Student: The target is an ABM domain-containing protein: MKTPMFASIRKYSGAPTLVEELVKRQDEIKSLLGPIRGFHAYYLLKSSDGALSMTVCEDRAGVEESNRVAATWLKDKLPTFANRAPEITIGELQIHLNGQPVTINA

The starting nanobody is: QVQLVESGGGLVQAGGSLRLSCAASGFTSRILPFWWYRQAPGKEREWVAAIQVSGGGTWYADSVKGRFTISRDNAKNTVYLQMNSLKPEDTAVYYCNVLVMDRNGDYSFYWGQGTQVTVSA

Backbone model:
């Protein structure tokens, strides 16, 4: 039994303060993406000139929906960052490995 | 097509309560979240709370956690914001906002006209 997961990577260039604005709105973003059917995970990375985000869903339709929802949200809520579309890469997730929890010492 | 009508705003003393309503109509698909935002004079609009159409998810801004409760009556297509322990800092125009998917699979946000909430010291 296998359900291939998909990831969409969105690269935002020329947007050095976008990550800061998105981090402020973390719970709002959770409320936006969480309802997407098959939504699994969201990651936001700070890059040298902007941001890179990755959304993982249980199927390709979910990540494609996340791209439309993210673009619509950005245009409505942070329009100064919506003037350049991100570079989008979609792929089937082939390897997913979890690390170990960090051991906390007293 | 999609219409959002807020109501329930008014003047209230600090420590008081108000319940806002957002009545929604004109949808072709209904499985979408609702948001409340507010905007005080001279400030940027800020997010307050959200509710998922199904599955019961609710989310709150830190400034209102424990004081505000968002809820939904699916039969009436209405979302509520119960605001308790109100503070002067809660004074703002409150807007409801919804994300709607059309028949082509395209998403759009819709905004209500807003309702004024004024909290006096």
């Amino acid at each position: 039994m296998k359900t291939p997961m998909f990831a969409s990577i969105r690269k935002y260039s020329g947007a050095p303060t976008l990550v800061e604005e998105l981090v402020k709105r973390q719970d709002e973003i959770k409320s936006l993406l969480g309802p997407i059917r098959g939504f699994h995970a969201y990651y936001l990375l700070k890059s040298s000139d902007g941001a890179l985000s990755m959304t993982v869903c249980e199927d390709r339709a979910g990540v494609e929906e996340s791209n439309r929802v993210a673009a619509t949200w950005l245009k409505d809520k942070l329009p100064t960052f919506a003037n350049r579309a991100p570079e989008i890469t979609i792929g089937e997730l082939q390897i997913h490995l979890n690390g170990q929890p960090v051991t906390i010492n007293a | 097509q999609v219409q959002l009508v807020e109501s329930g705003g008014g003047l209230v003393q600090a420590g008081g309560s108000l319940r806002l309503s957002c009545a929604a109509s004109g949808f072709t698909s209904r499985i979408l979240p609702f948001w409340w935002y507010r905007q005080a004079p001279g400030k940027e609009r800020e997010w307050v709370a959200a509710i998922q159409v199904s599955g019961g998810g609710t989310w709150y801004a830190d400034s209102v956690k424990g004081r505000f409760t968002i809820s939904r009556d699916n039969a009436k297509n209405t979302v509520y914001l119960q605001m308790n322990s109100l503070k002067p800092e809660d004074t703002a125009v409150y807007y409801c906002n919804v994300l709607v998917m059309d028949r082509n699979g395209d998403y759009s946000f819709y905004w209500g006209q807003g309702t004024q909430v004024t909290v006096s010291a």

Tutor: Every structure and binding change here comes from computer prediction, not measurement.

Student: Numbering each chain sequentially, take methionine in place of nanobody Gln52, which touches target Pro35, and lysine in place of Phe109, which lies against target Thr72, Trp73 and Asp76. Are these mutations favourable?

Tutor: No, predicted binding is far worse, with no reliable pose. Lysine may suit that partly aromatic patch poorly. The starting design stays the parent until a mutant beats it.

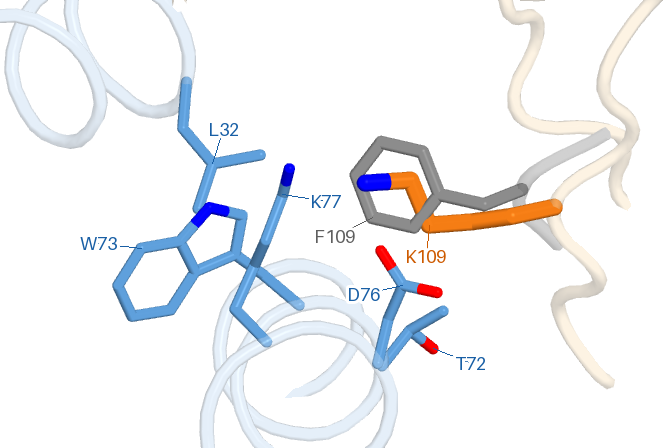
Lysine in place of Phe109 near target Thr72, Trp73 and Asp76, with the old side chain gray, the new orange and target residues blue. Each close-up shows one of several predicted models, with close polar atoms joined by dashes; the text counts only contacts that most of the models share.

Student: Does binding get better or worse with phenylalanine in place of Pro33 and aspartate in place of Leu99? The originals touch target Pro35 and Val69, respectively.

Tutor: Far worse, the model says, and placement is uncertain. A charge against greasy Val69 could be costly.

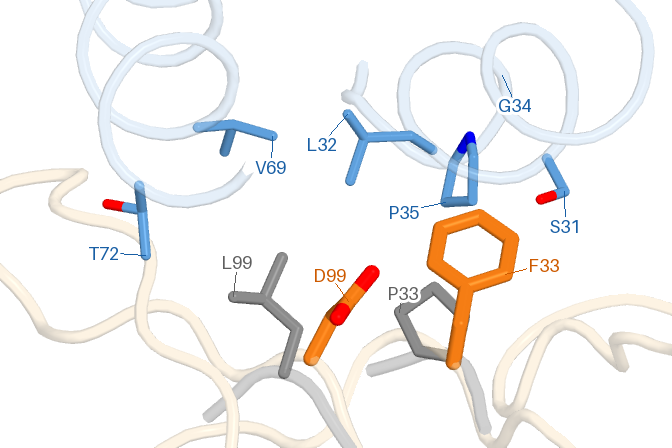
Phenylalanine at 33 and aspartate at 99, overlaid on the parent's pose near target Pro35 and Val69.

Student: Trp59 rests on target Lys30 and Ser31; Asn97 hydrogen-bonds to target Lys77. Is complex formation favoured by glutamine in place of Trp59 and lysine in place of Asn97?

Tutor: Strongly disfavoured in the prediction, with no dependable pose. Plausibly, a broad ring is missed and the lysines repel.

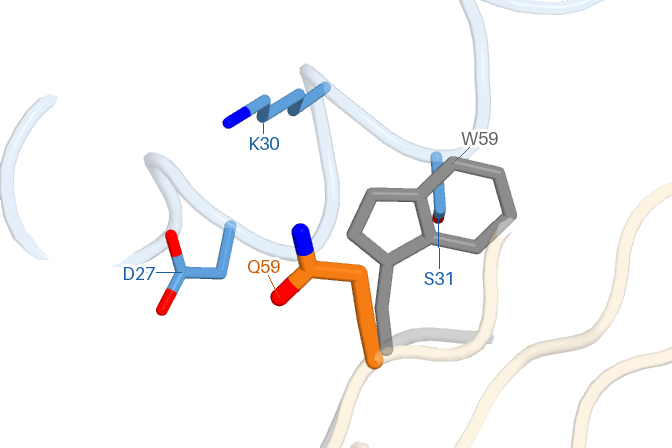
Glutamine at 59, overlaid on the parent's pose near target Lys30 and Ser31.

Student: In CDR3, Gly105 grazes target Arg68, while Tyr107 hydrogen-bonds to target Glu65 and covers Val69 and Thr72. Which way does affinity shift with phenylalanine in place of Leu99, proline in place of Gly105 and phenylalanine in place of Tyr107?

Tutor: Predicted affinity drops sharply, and no clear pose emerges. Phenylalanine cannot make tyrosine's hydrogen bond, and proline may distort the loop.

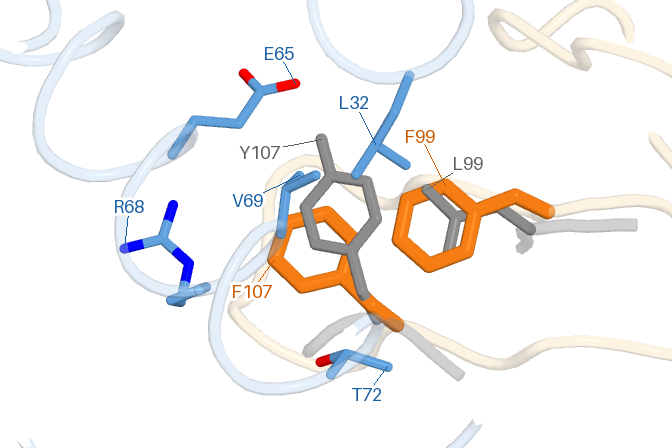
Phenylalanines at 99 and 107 near target Glu65, Val69 and Thr72.

Student: Should I expect histidine in place of Ser108, which skims target Thr72, and tryptophan in place of Phe109 to change binding?

Tutor: Yes, for the worse, with an uncertain pose. The larger rings may crowd the target helix.

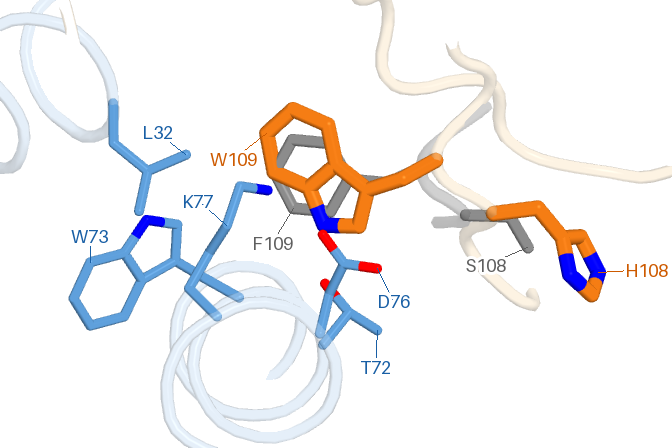
Histidine at 108 and tryptophan at 109 near target Thr72, Trp73 and Asp76.

Student: Are tryptophan in place of Gln52, beside target Pro35, and valine in place of Tyr107, Glu65's partner, bad news?

Tutor: Neither good nor bad, as modelled, so the parent stays. Trp52 touches target Gly34 and Pro35; Val107 meets target Arg68, Val69 and Thr72. Nanobody Arg30 and Met101 now reach Glu65, Arg30 through a salt bridge, perhaps offsetting the lost hydrogen bond.

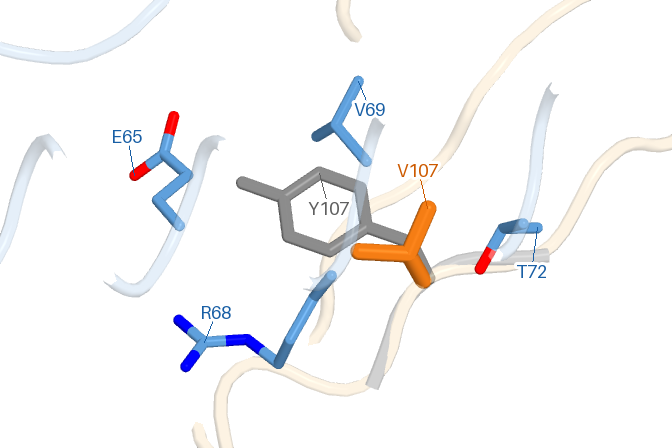
Valine at 107 near target Glu65, Arg68, Val69 and Thr72.

Student: Are serine in place of Asn97, tryptophan in place of Gly105 and proline in place of Phe109 favourable? The originals meet target Lys77, Arg68 and Trp73, respectively.

Tutor: No, predicted binding is worse, without a settled pose. Serine may fall short of Lys77, and proline offers Trp73 no aromatic face.

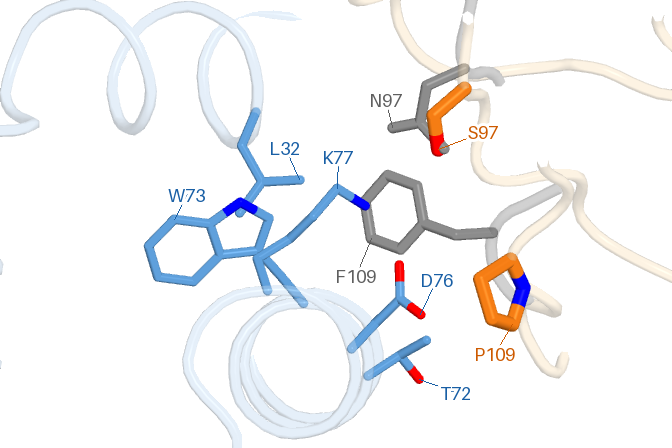
Serine at 97 and proline at 109 near target Trp73, Asp76 and Lys77.

Student: Is binding better or worse with arginine in place of Asn97, facing target Lys77, and valine again in place of Tyr107?

Tutor: Most likely far worse, and the model finds no firm placement. Valine is tolerated alongside Trp52, so I suspect arginine repelling Lys77.

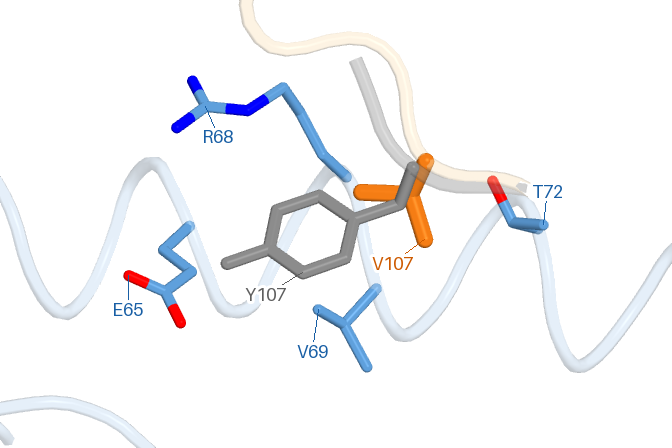
Valine at 107 beside target Glu65, Arg68, Val69 and Thr72.

Student: Is the complex favoured by isoleucine in place of Pro33, phenylalanine in place of Leu99 and tryptophan in place of Phe109, at the contacts with target Pro35, Val69 and Trp73?

Tutor: Disfavoured, by prediction. All three keep their partners, and Trp109 adds target Leu32, so the contacts don't explain the loss.

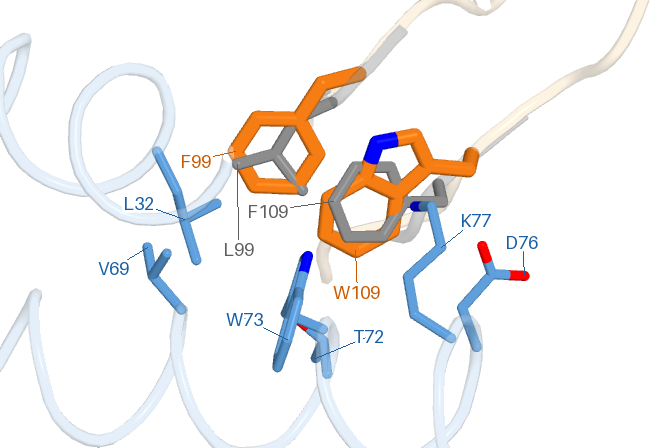
Phenylalanine at 99 and tryptophan at 109 near target Leu32, Val69 and Trp73.

Student: Where does affinity go with tyrosine in place of Ala50, which brushes target Ser31, and phenylalanine in place of Tyr107?

Tutor: Steeply down in the prediction, with no trustworthy pose. Position 50 may lack room for a ring, though the Glu65 hydrogen bond is also sacrificed.

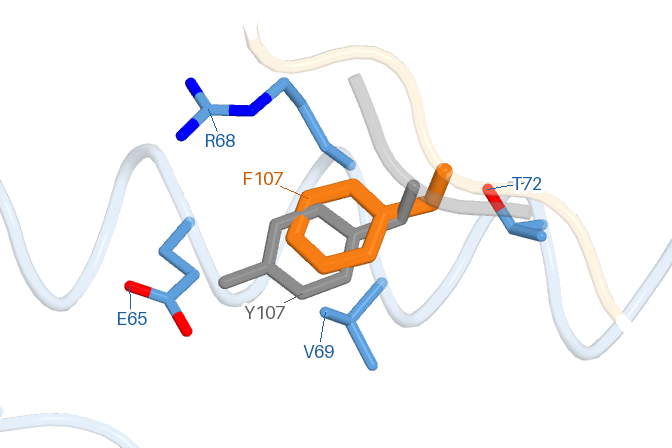
Phenylalanine at 107 near target Glu65, Val69 and Thr72.

Student: Met101 has no steady target contact. Should I expect a change from arginine in place of Met101, leucine in place of Tyr107 and lysine in place of Ser108?

Tutor: Yes, a predicted improvement, making this the parent. Arg101 forms a salt bridge with target Glu65, despite positive Arg68 nearby. Leu107 nestles against target Arg68, Val69 and Thr72, while Lys108 only skims Thr72. Tyrosine's polar and greasy jobs seem to be split between two residues, though no single mutation can be credited.

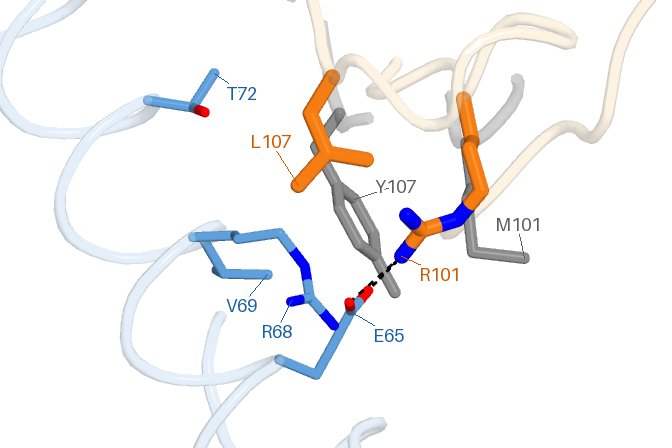
Arginine at 101 and leucine at 107 near target Glu65, Arg68, Val69 and Thr72.

Student: Leu99 now only grazes target Val69 and Thr72, and Asn97 still holds Lys77. Are tyrosine in place of Asn97 and valine in place of Leu99 bad news?

Tutor: Yes, predicted binding is far worse, and the pose is unresolved. Tyrosine may be too bulky to reproduce asparagine's hydrogen bond.

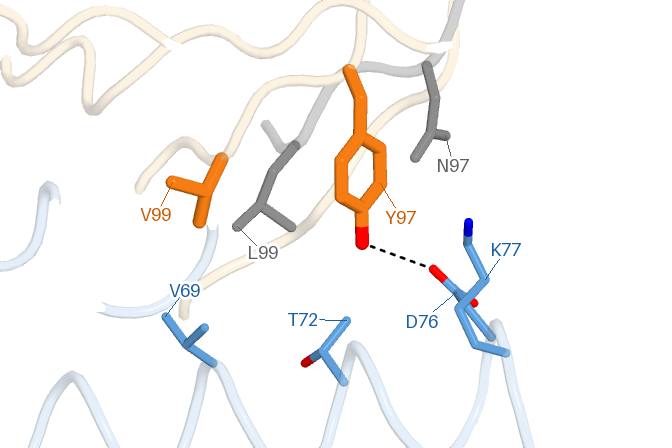
Tyrosine at 97 and valine at 99 near target Val69, Thr72 and Lys77.

Student: Trp35 hydrogen-bonds to target Ser31 and touches Leu32; Trp59 spans target Lys30, Ser31 and Pro35. Are asparagine in place of Trp35 and arginine in place of Trp59 favourable?

Tutor: No, strongly unfavourable in the model, with no convincing pose. Losing both rings probably strips away much of the packing.

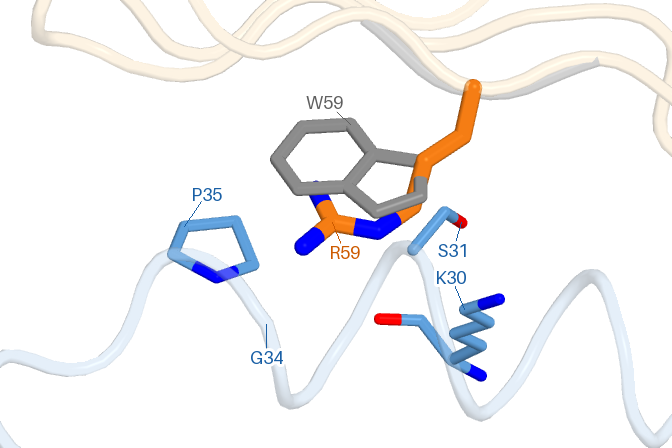
Arginine at 59, overlaid on the parent's pose near target Lys30, Ser31 and Pro35.

Student: Better or worse with lysine in place of Arg101, which bridges to target Glu65, and aspartate in place of Phe109, beside target Trp73 and Asp76?

Tutor: Most likely far worse; placement is unreliable. Lysine keeps the charge, so I suspect aspartate, which loses the ring and may repel Asp76.

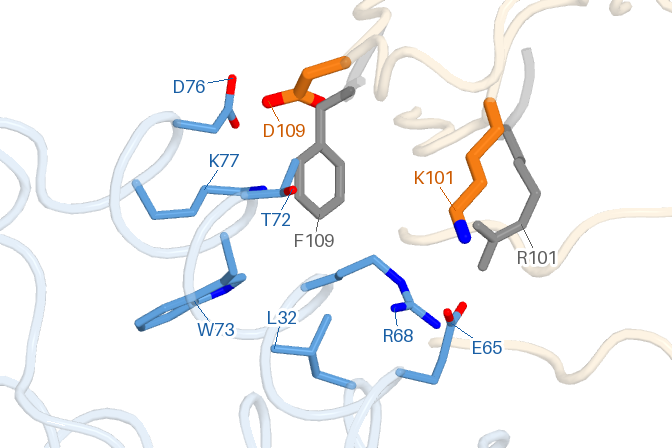
Lysine at 101 and aspartate at 109, overlaid on the parent's pose near target Glu65, Trp73 and Asp76.

Student: In CDR2, Gln52 touches target Pro35 and Gly57 has no lasting contact. Is the complex favoured by serine in place of Gln52 and arginine in place of Gly57?

Tutor: Favoured, the prediction says, and this becomes the parent. Ser52 loses steady contact, but Arg57 hydrogen-bonds to the backbone of target Gly34. Its long side chain may add an anchor at the helix's end.

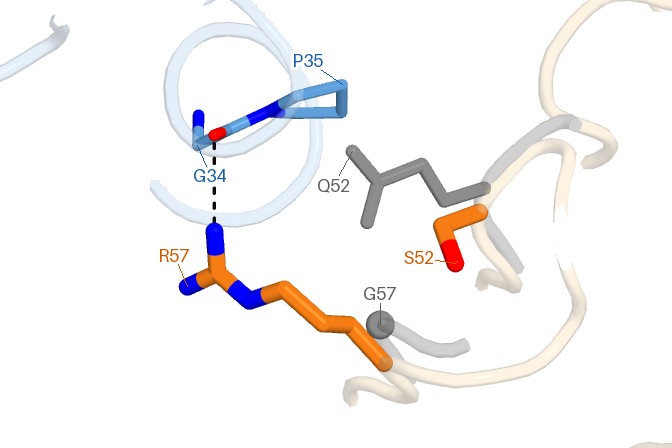
Serine at 52 and arginine at 57 near target Gly34 and Pro35.

Student: Which way does affinity move with serine in place of Pro33, against target Pro35, and alanine in place of Ser54, which has no regular partner?

Tutor: Upward, as computed, so both are carried forward. Neither new residue steadily touches the target. However, nanobody Ser52 now meets Pro35, and nanobody Trp35 trades its Ser31 hydrogen bond for packing against target Glu28 and Ser31. The gain may be indirect, through the loops resettling.

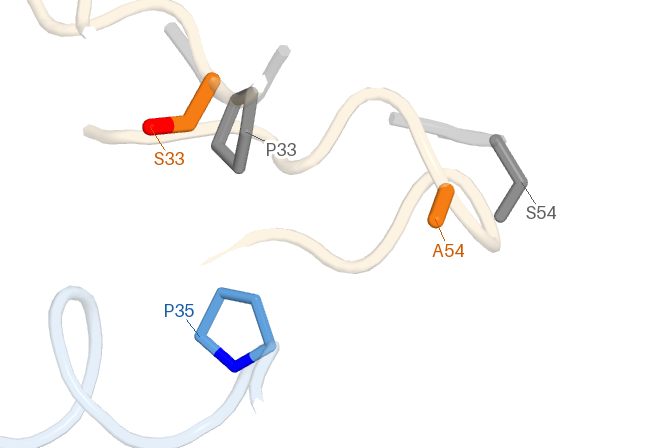
Serine at 33 and alanine at 54, with target Pro35.

Student: Trp35 now covers target Glu28, Ser31 and Leu32, and Trp59 also reaches Gly34. Should I expect a change from asparagine in place of Trp35, leucine in place of Trp59 and tyrosine in place of Arg101?

Tutor: Yes, a large predicted loss, with no credible pose. Two broad rings and the charge facing Glu65 go together, so each could contribute.

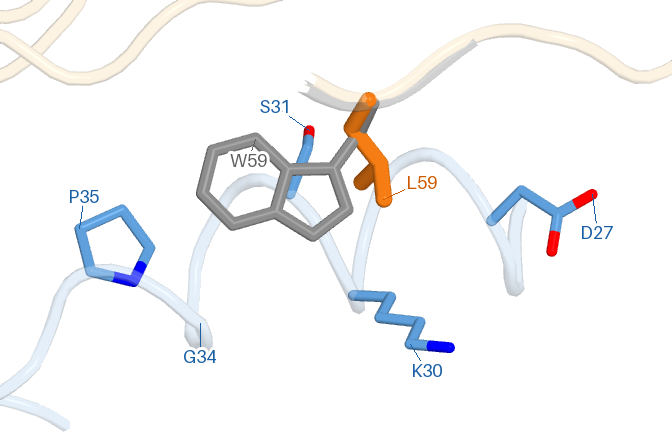
Leucine at 59, overlaid on the parent's pose near target Lys30, Ser31, Gly34 and Pro35.

Student: Are isoleucine in place of Trp35, beside target Leu32, and valine in place of Asn97, Lys77's partner, bad news?

Tutor: Yes, modelled binding is worse. Neither keeps a steady contact: isoleucine is probably too short, and valine's side chain cannot hydrogen-bond.

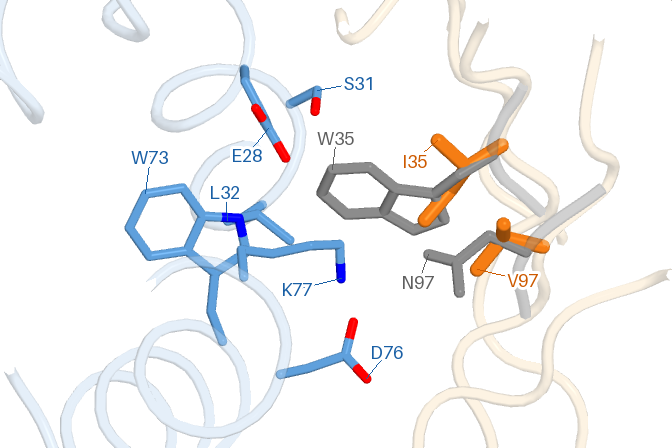
Isoleucine at 35 and valine at 97 near target Glu28, Leu32 and Lys77.

Student: Are serine in place of Ala50, by target Ser31, and tyrosine in place of Arg57, bonded to target Gly34, favourable?

Tutor: About neutral in the prediction, so the parent stays. Ser50 hydrogen-bonds to Ser31 and nanobody Trp35 reaches target Trp73, but Tyr57 makes no steady contact. Gains and losses may cancel.

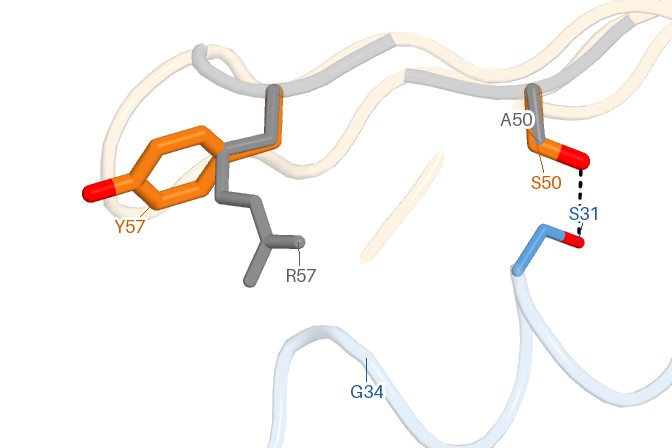
Serine at 50 and tyrosine at 57 near target Ser31 and Gly34.

Student: Which design is best overall?

Tutor: The parent carrying Ser33, Ser52, Ala54, Arg57, Arg101, Leu107 and Lys108. It has a confidently modelled interface and is predicted to bind far better than the start: QVQLVESGGGLVQAGGSLRLSCAASGFTSRILSFWWYRQAPGKEREWVAAISVAGGRTWYADSVKGRFTISRDNAKNTVYLQMNSLKPEDTAVYYCNVLVRDRNGDLKFYWGQGTQVTVSA

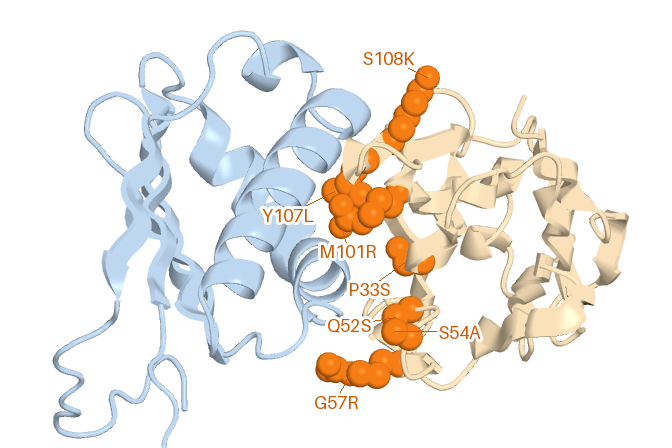
The final complex, target pale blue and nanobody pale orange, with side chains that differ from the start as orange spheres.

Student: What does this target want from a binder?

Tutor: The predictions favour aromatic cover for its helices: nanobody Trp35 and Trp59 around target Ser31, and Phe109 against target Thr72 and Trp73. Small, polar Asn97 suits target Lys77. The unmutated framework contributes too, with Tyr37 hydrogen-bonding to target Glu28, Trp111 to Asp76, and Trp47 lying against Asp27 and Glu28.

They also favour an aliphatic residue at 107 over target Val69, paired with Arg101 for target Glu65, and small residues at 33 and 52. Arg57 reaching the Gly34 backbone looks useful but replaceable.

They argue against losing those aromatic rings, putting positive charge or bulk at 97, placing any charge at 109 or aspartate at 99, and crowding position 50. Since the mutations all come in groups, each single-position lesson remains an inference.